# Antibody variants against the growth inhibitor PemK

How does an antibody grip a surface crowded with both positive and negative charge? This site on PemK, a growth inhibitor from Actinomycetota, mixes arginines and acidic side chains with a few nonpolar residues across strands and loops. Any polar group that a binder covers gives up water, and the new interface has to repay that cost.

The target sequence is: MRGDVYQLRAPRDARGHEQQGRRFAVVVQADDFDMLSTWMVAPTSTSARPATFRPVIERDGTATRVLVEQTSAVDPTRLGEQVGRLSFEEQRAIDAALRLLLAL

The starting antibody Fv is: VH: QITLKESGPTLVKPTQTLTLTCTVSGFSVADHNIHWIRQPPGKALEWLGVIELGGRKVYNAAFMSRLTITKDNSKNQVVLTMNNMDPVDTATYYCARKDFDVYFFVYWGQGTLVTVSS VL: DIQMTQSPSSLSASVGDRVTITCKASQDIDDDLAWYQQKPGKAPKLLIYDASSRATGVPDRFSGSGYGTDFTFTISSLQPEDIATYFCQQDFDRPKTFGQGTKLEIK

All structures and binding effects described here are computed, and nothing has been measured. The prefixes H: and L: mark the antibody's heavy and light chains, while unprefixed residues belong to PemK. Numbering runs sequentially along each chain. Each mutant is built on, and compared with, the current lead, which at first is the starting design.

## Mutant 1

What does H:p.Phe100Glu do, given that this CDR-H3 ring only grazes Arg59 and Asp60?

The replacement is predicted to be tolerated, and the current lead stays. The glutamate finds no lasting partner, which suggests that neither side chain contributes much in this pose.

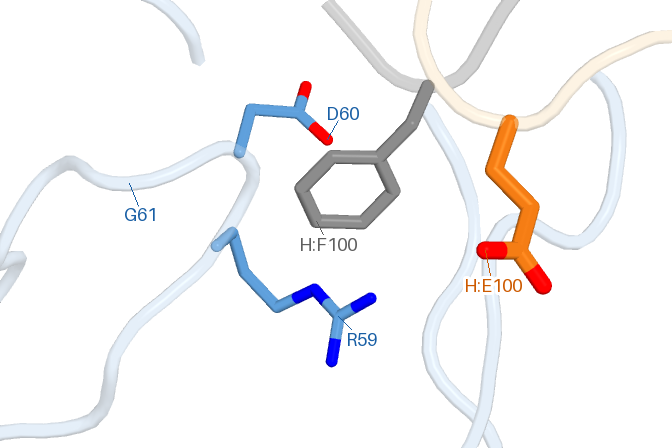
H:p.Phe100Glu near Arg59 and Asp60, with the old side chain gray, the new one orange and target residues blue. Each close-up shows one of several predicted models, with close polar atoms joined by dashes; the discussion ignores those that don't recur across predictions.

## Mutant 2

How does H:p.Gly54Ser + H:p.Phe100Arg + H:p.Val102Arg + L:p.Arg94Asn fare? The H:Gly54 backbone hydrogen-bonds to Gln82, H:Phe100 grazes Arg59 and Asp60, H:Val102 brushes Arg22, and L:Arg94 bonds to the backbone of Thr77 and Leu79.

The modelled interaction is about as strong as before, so nothing is kept. H:Ser54 adds a hydrogen bond to Gln82, but H:Arg100 sits near the like-charged Arg59, H:Arg102 scarcely reaches Arg22, and L:Asn94 loses contact. Gains and losses may cancel.

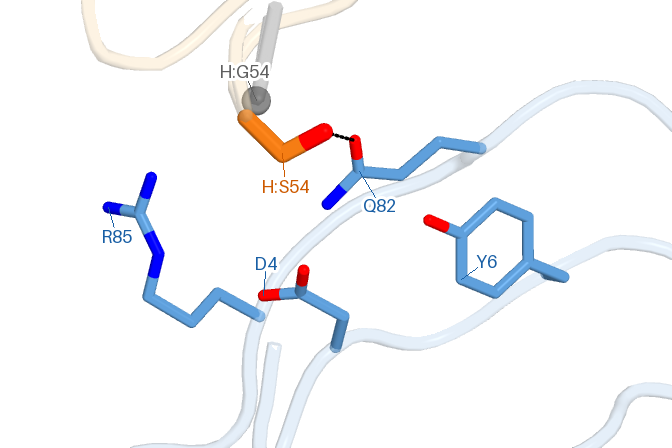
H:p.Gly54Ser with Asp4, Tyr6, Gln82 and Arg85.

## Mutant 3

What follows from L:p.Lys96Tyr, at a CDR-L3 position with no stable target contact?

This mutant is a better predicted binder and becomes the current lead. The tyrosine lies against Glu81 and hydrogen-bonds to it, although H:Tyr103 loses its packing against Asp60. The rigid ring probably helps by covering Glu81 while holding a hydroxyl within bonding distance.

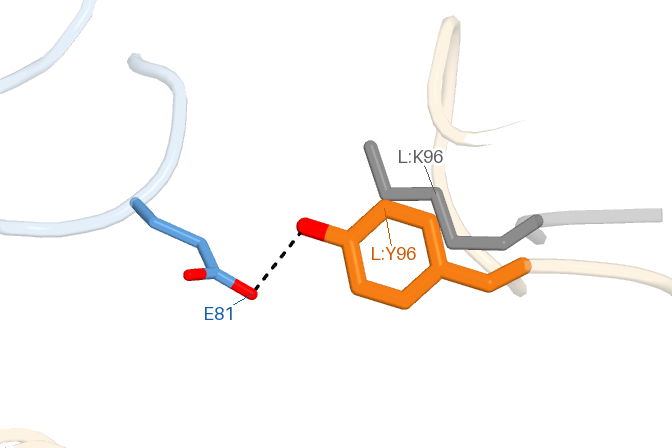
L:p.Lys96Tyr beside Glu81.

## Mutant 4

H:Tyr103 rests against Arg22 and Val83 and hydrogen-bonds to Asp60, so what does H:p.Tyr103Arg change?

Predicted binding hardly moves, and tyrosine stays. The arginine still lies against Arg22, but brings positive charge close to it and to Arg9, and the salt bridge from L:Asp50 to Arg22 disappears. The contacts do not explain why this costs so little.

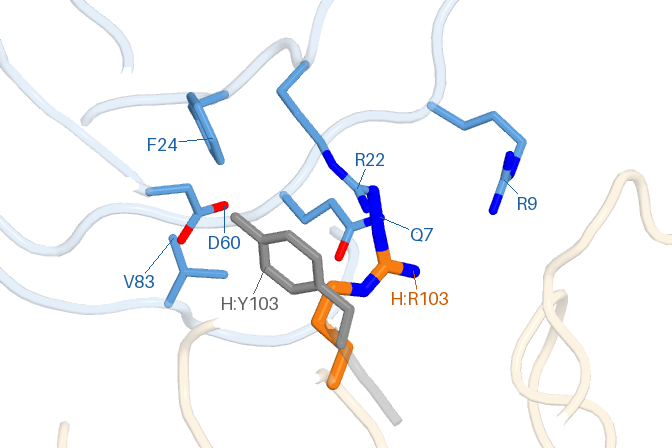
H:p.Tyr103Arg among Arg9, Arg22, Asp60 and Val83.

## Mutant 5

What comes of H:p.Ala30Tyr + H:p.Glu52Ile + L:p.Asp30Glu + L:p.Phe92Tyr? The H:Ala30 backbone bonds to Arg85, and H:Glu52 lies against Gln82 and bonds to its backbone. L:Asp30 brushes Arg12, on which L:Phe92 rests.

The set is predicted to be severely damaging and is dropped. No reliable pose emerges, so there are no new contacts to read. Losing a polar group at H:52 or adding bulk at H:30 could be responsible, but neither is tested alone.

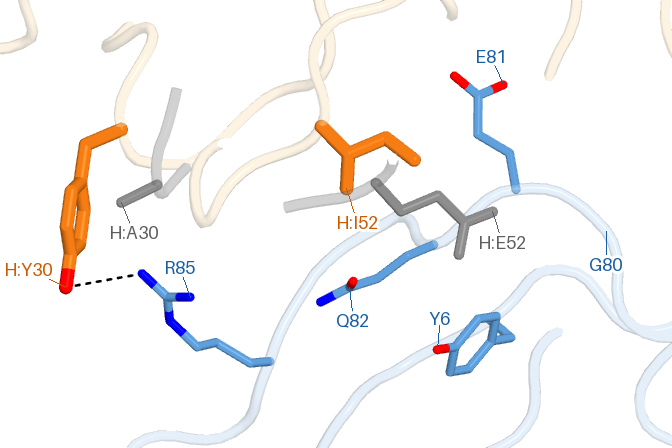
H:p.Glu52Ile + H:p.Ala30Tyr with Glu81, Gln82 and Arg85.

## Mutant 6

Does H:p.Ile34Val matter, at a CDR-H1 position with no persistent target contact?

The calculation is indifferent, and isoleucine stays. Valine also makes no lasting contact, and this small trim presumably leaves the loop's shape intact.

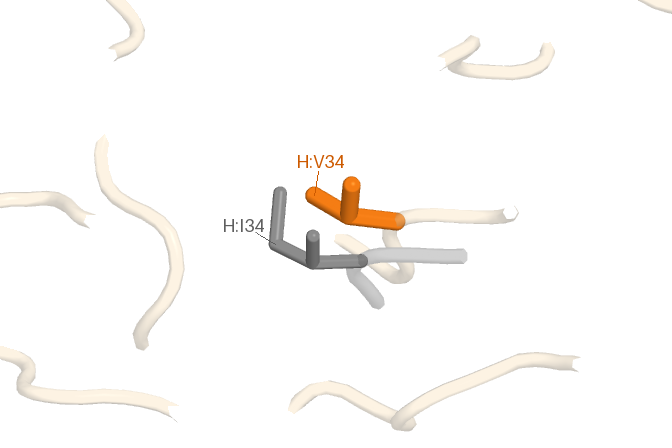
H:p.Ile34Val, with no target residue near enough to draw.

## Mutant 7

What happens when H:p.Tyr103Phe removes the hydroxyl from a residue that bonds to Asp60 and leans on Arg22 and Val83?

The replacement is predicted to be tolerated, but is not kept. Phenylalanine contacts Gln7, Arg22, Glu81 and Val83. Meanwhile, H:Phe100 settles against Arg59 and H:Arg56 loses its bond to the Pro76 backbone. Broader packing may offset the lost hydrogen bonds.

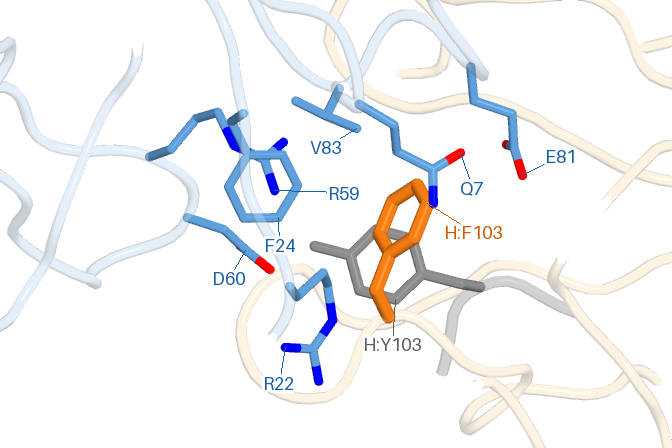
H:p.Tyr103Phe among Gln7, Arg22, Asp60, Glu81 and Val83.

## Mutant 8

How does H:p.Gly54Asn + H:p.Arg56Asn + H:p.Tyr103Gln + L:p.Phe92Tyr compare? H:Gly54 bonds through its backbone to Gln82, while H:Arg56 touches Tyr6 and bonds to the backbone of Pro76 and Gly80. H:Tyr103 engages Arg22, Asp60 and Val83, and L:Phe92 rests on Arg12.

The modelled interaction gets much stronger, and the whole set enters the current lead. H:Asn54 touches and bonds to Gln82, H:Asn56 has no steady partner, H:Gln103 lies against Phe24, and the L:Tyr92 backbone bonds to Arg9.

The pose also shifts. H:Arg97 gains a salt bridge and H:His32 a hydrogen bond to Asp60, which no longer lies near the like-charged H:Asp101. The H:Asp31 backbone bonds to Arg59, and H:Glu52 releases Gln82. Better charge matching around Asp60 is a plausible cause, though no single replacement can take the credit.

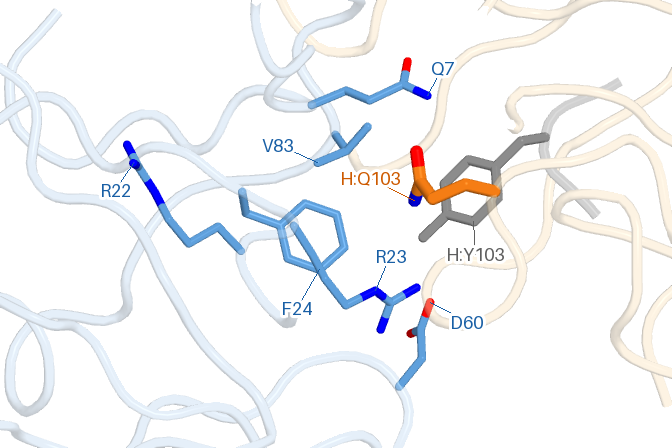
H:p.Tyr103Gln with Gln7, Arg22, Phe24, Asp60 and Val83.

## Mutant 9

With H:Gln103 now lying against Phe24, what does H:p.Gln103Trp do?

It gives a far poorer predicted binder, so glutamine stays. Tryptophan bonds to Gln7 and contacts Arg22, Glu81 and Val83 instead of Phe24, while H:Asp99 comes near the like-charged Asp60. Tyrosine, phenylalanine and arginine were interchangeable here earlier, so the trouble may be specific to the larger indole or to the shifted pose.

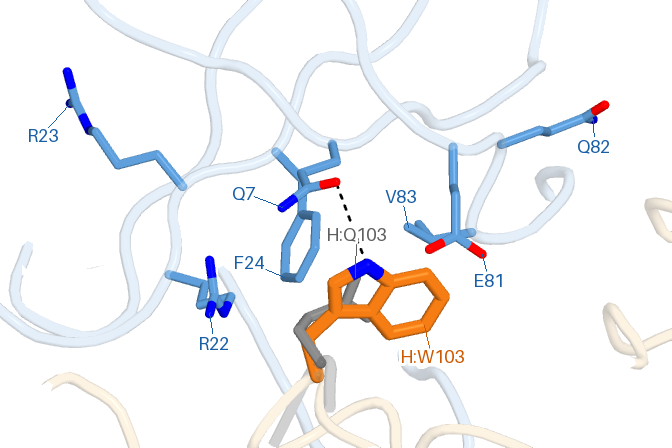
H:p.Gln103Trp among Gln7, Arg22, Phe24, Glu81 and Val83.

## Mutant 10

What is the effect of H:p.His32Lys + H:p.Asn54Ser + H:p.Phe100Leu + L:p.Asp28Glu? H:His32 bonds to Asp60 and H:Asn54 to Gln82. H:Phe100 now nestles among Phe24, Arg59, Asp60, Thr62 and Val83, while L:Asp28 has no stable contact.

The combination is strongly disfavored by the calculation and is set aside. H:Lys32 forms a salt bridge with Asp60, H:Ser54 still bonds to Gln82, H:Leu100 misses Thr62, and L:Glu28 stays free. The pose shifts, adding contacts with Arg22 and Arg12 but breaking the links from H:Arg97 to Asp60 and H:Asp31 to Arg59. The new salt bridge apparently cannot make up for the arrangement lost.

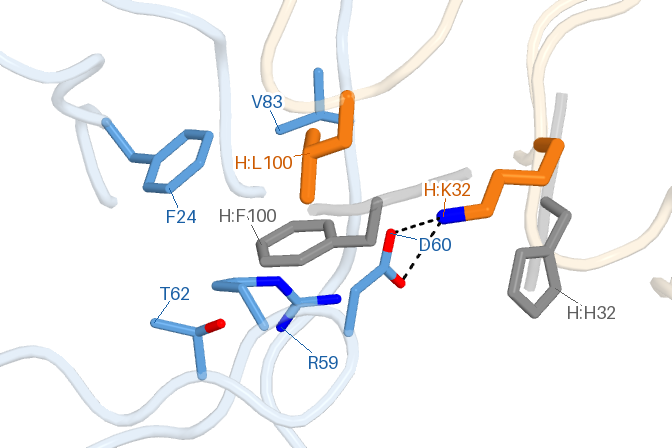
H:p.Phe100Leu + H:p.His32Lys with Phe24, Arg59, Asp60, Thr62 and Val83.

## Mutant 11

Does H:p.Asp99Glu alter anything, at a CDR-H3 position without a lasting target partner?

Modelled binding is essentially unchanged, and aspartate stays. Glutamate keeps the charge and likewise finds no partner, which probably explains the result.

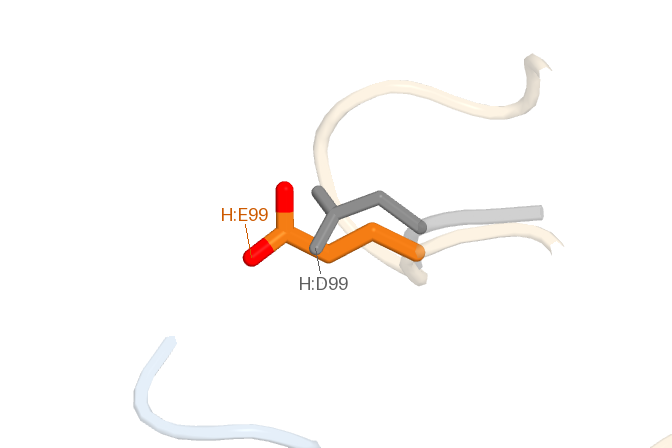
H:p.Asp99Glu, with no target residue within drawing range.

## Mutant 12

Where does H:p.Asp31Tyr + H:p.Leu53Ile + H:p.Lys98Arg + H:p.Phe100Tyr lead? The H:Asp31 backbone bonds to Arg59, H:Leu53 covers Gln82 through Gly84, H:Lys98 forms a salt bridge with Glu81, and H:Phe100 occupies the patch around Phe24.

The set is predicted to diminish binding sharply and is discarded. H:Tyr31 loses contact, H:Ile53 retains only Gly84, and H:Tyr100 gives up Thr62 and Val83. H:Arg98 keeps the bridge but approaches the like-charged Arg22. Thinner packing at these positions and added repulsion may both contribute, despite new contacts with Arg22 elsewhere.

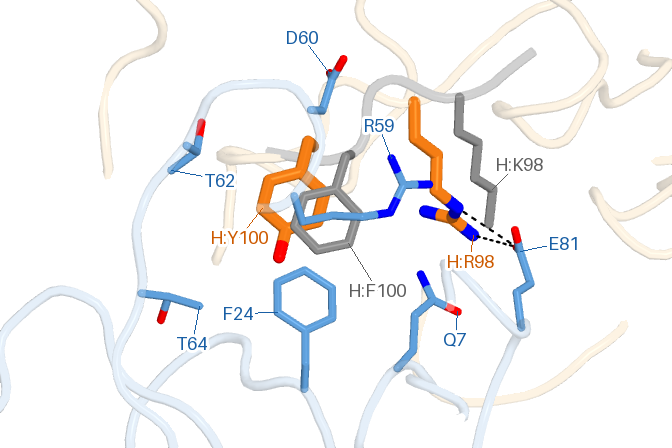
H:p.Phe100Tyr + H:p.Lys98Arg with Phe24, Arg59, Asp60, Thr62 and Glu81.

## Mutant 13

What happens when H:p.Asn54Gly removes a side chain that touches and hydrogen-bonds to Gln82?

The replacement is predicted to boost binding and joins the current lead. Glycine only skims Gln82 and Arg85, and L:Asp91 loses a bond to Gln7, so contacts do not explain the gain. Glycine's backbone freedom may suit this CDR-H2 loop. The result also suggests that mutant 8 owed its advantage to its other replacements.

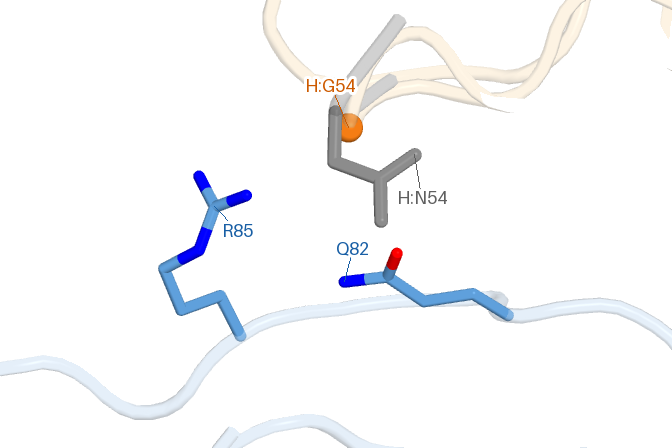
H:p.Asn54Gly near Gln82 and Arg85.

## Mutant 14

How does H:p.Glu52Tyr + H:p.Leu53Thr + L:p.Asp91Glu + L:p.Tyr92His perform? H:Glu52 touches Glu81, H:Leu53 covers Gln82 through Gly84, L:Asp91 lies near the like-charged Glu81, and L:Tyr92 brushes Arg9 and Arg12.

The modelled interaction gets weaker, and the current lead stands. H:Tyr52 bonds to Glu81 and H:Thr53 to Gln82, while neither new light-chain residue holds a contact. In a shifted pose, Glu81 loses its hydrogen bonds from H:Asn33 and H:His35 and its packing with H:Lys98. That disruption probably outweighs the new bonds.

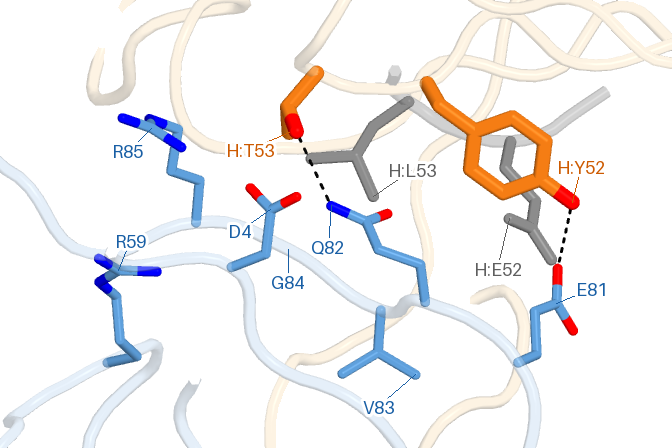
H:p.Leu53Thr + H:p.Glu52Tyr along Glu81 through Arg85.

## Mutant 15

What does H:p.Leu53Thr do alone, where leucine lies across Gln82, Val83 and Gly84?

This mutant is a poorer predicted binder, so leucine stays. Threonine hardly reaches those residues, although H:Glu52 gains contact with Gln82 and L:Tyr92 bonds to Arg78. This stretch seems to need leucine's longer nonpolar reach.

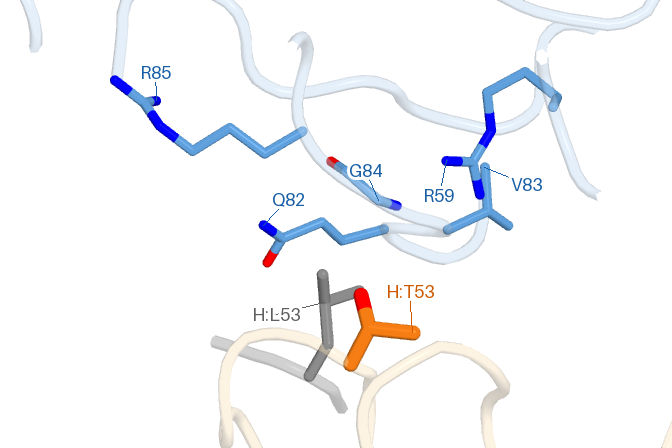
H:p.Leu53Thr beside Gln82, Val83 and Gly84.

## Mutant 16

What results from H:p.Ile34Val + L:p.Ala55Tyr + L:p.Tyr92Phe + L:p.Arg94Thr? Neither H:Ile34 nor L:Ala55 has a stable target contact. L:Tyr92 brushes Arg9 and Arg12, and L:Arg94 skims Gly80 and Glu81.

The combination is predicted to be highly damaging and is not kept. Of the new residues, only L:Phe92 holds a contact, a backbone bond to Arg9. H:Phe100 loses Thr62 and H:Gln103 its bond to Gln7, while H:Gly54 bonds to Gln82 and L:Asp91 to Gln7. An indirect disturbance of CDR-H3 is possible, but these modest changes do not clearly explain so large an effect.

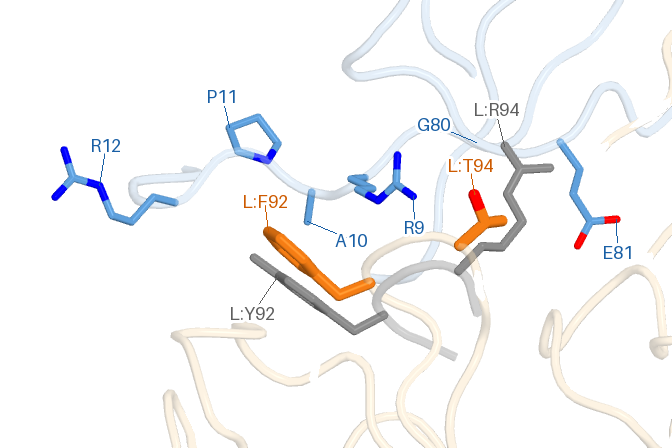
L:p.Tyr92Phe + L:p.Arg94Thr with Arg9, Arg12, Gly80 and Glu81.

## Mutant 17

How does L:p.Tyr92Phe behave by itself, where tyrosine lightly touches Arg9 and Arg12?

It is predicted to be tolerated, and tyrosine stays. Phenylalanine rests against Arg9 and bonds to it through its own backbone. The hydroxyl appears dispensable. Since H:p.Ile34Val was also neutral in an earlier design, suspicion for mutant 16 falls on L:p.Ala55Tyr, L:p.Arg94Thr or a combined effect.

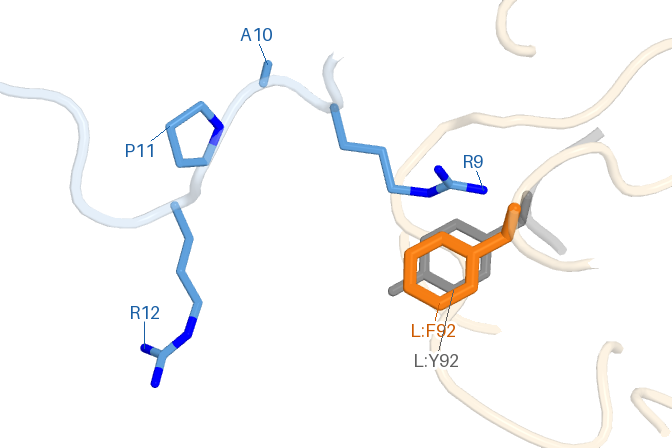
L:p.Tyr92Phe beside Arg9, Ala10, Pro11 and Arg12.

## Mutant 18

What does H:p.Asn33Lys + H:p.Gly54Tyr + H:p.Val102Gln + L:p.Asp91Tyr bring? H:Asn33 bonds to Glu81 and the Gln82 backbone, H:Gly54 skims Gln82 and Arg85, H:Val102 grazes Arg23, and L:Asp91 sits near Glu81.

The mutant is a far poorer predicted binder and is dropped. It yields no trustworthy pose. Lost hydrogen bonds at H:33 or crowding at H:54 are reasonable guesses, but the replacements cannot be separated.

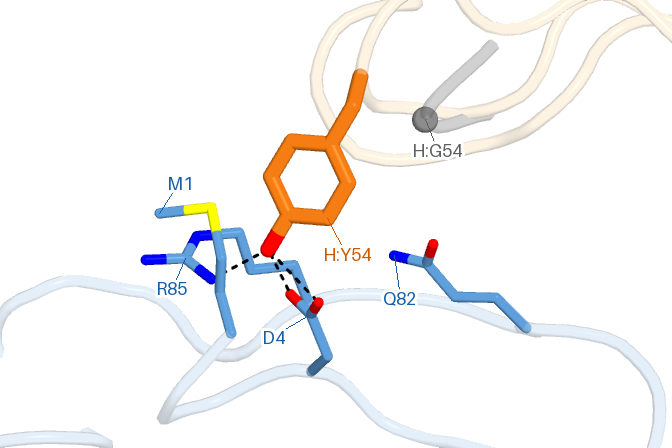
H:p.Gly54Tyr with Met1, Asp4, Gln82 and Arg85.

## The resulting design

Mutant 13 is the best overall, a far better predicted binder than the start, with a confidently modelled interface. It carries H:p.Arg56Asn + H:p.Tyr103Gln + L:p.Phe92Tyr + L:p.Lys96Tyr, with H:54 back at its original glycine.

Its sequence is: VH: QITLKESGPTLVKPTQTLTLTCTVSGFSVADHNIHWIRQPPGKALEWLGVIELGGNKVYNAAFMSRLTITKDNSKNQVVLTMNNMDPVDTATYYCARKDFDVQFFVYWGQGTLVTVSS VL: DIQMTQSPSSLSASVGDRVTITCKASQDIDDDLAWYQQKPGKAPKLLIYDASSRATGVPDRFSGSGYGTDFTFTISSLQPEDIATYFCQQDYDRPYTFGQGTKLEIK

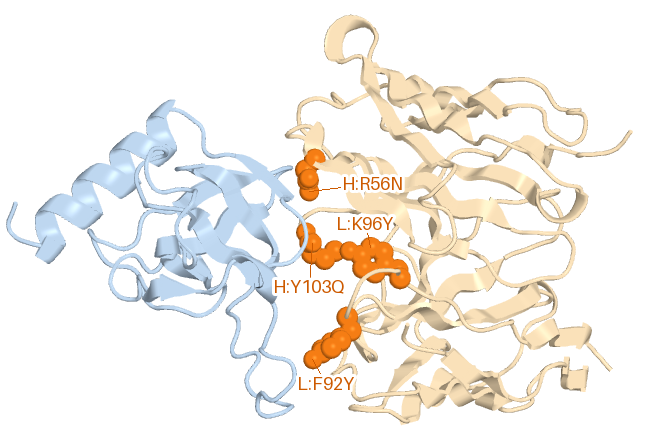
The whole final complex, with PemK pale blue, the antibody pale orange and side chains that differ from the start as orange spheres.

## What PemK wants from a binder

The predictions favor surrounding the target's acids with hydrogen-bond donors and positive charge. Glu81 takes H:Asn33, H:His35, H:Lys98 and L:Tyr96, the last supported by a single replacement. Asp60 takes H:His32 and H:Arg97. In the final model, the acidic H:Asp101 and L:Asp32 also pair with Arg23 and Arg9, respectively.

For shape, the calculation favors leucine at H:53 across Gln82 through Gly84, glycine at H:54, and glutamine at H:103 against Gln7 and Phe24. H:Phe100 fills the patch around Phe24, Thr62 and Val83 in the final pose, although it is never replaced alone there. Either tyrosine or phenylalanine serves at L:92.

The predictions argue against threonine at H:53, tryptophan at H:103, and combinations that gain new bonds while dismantling the networks around Asp60 and Glu81.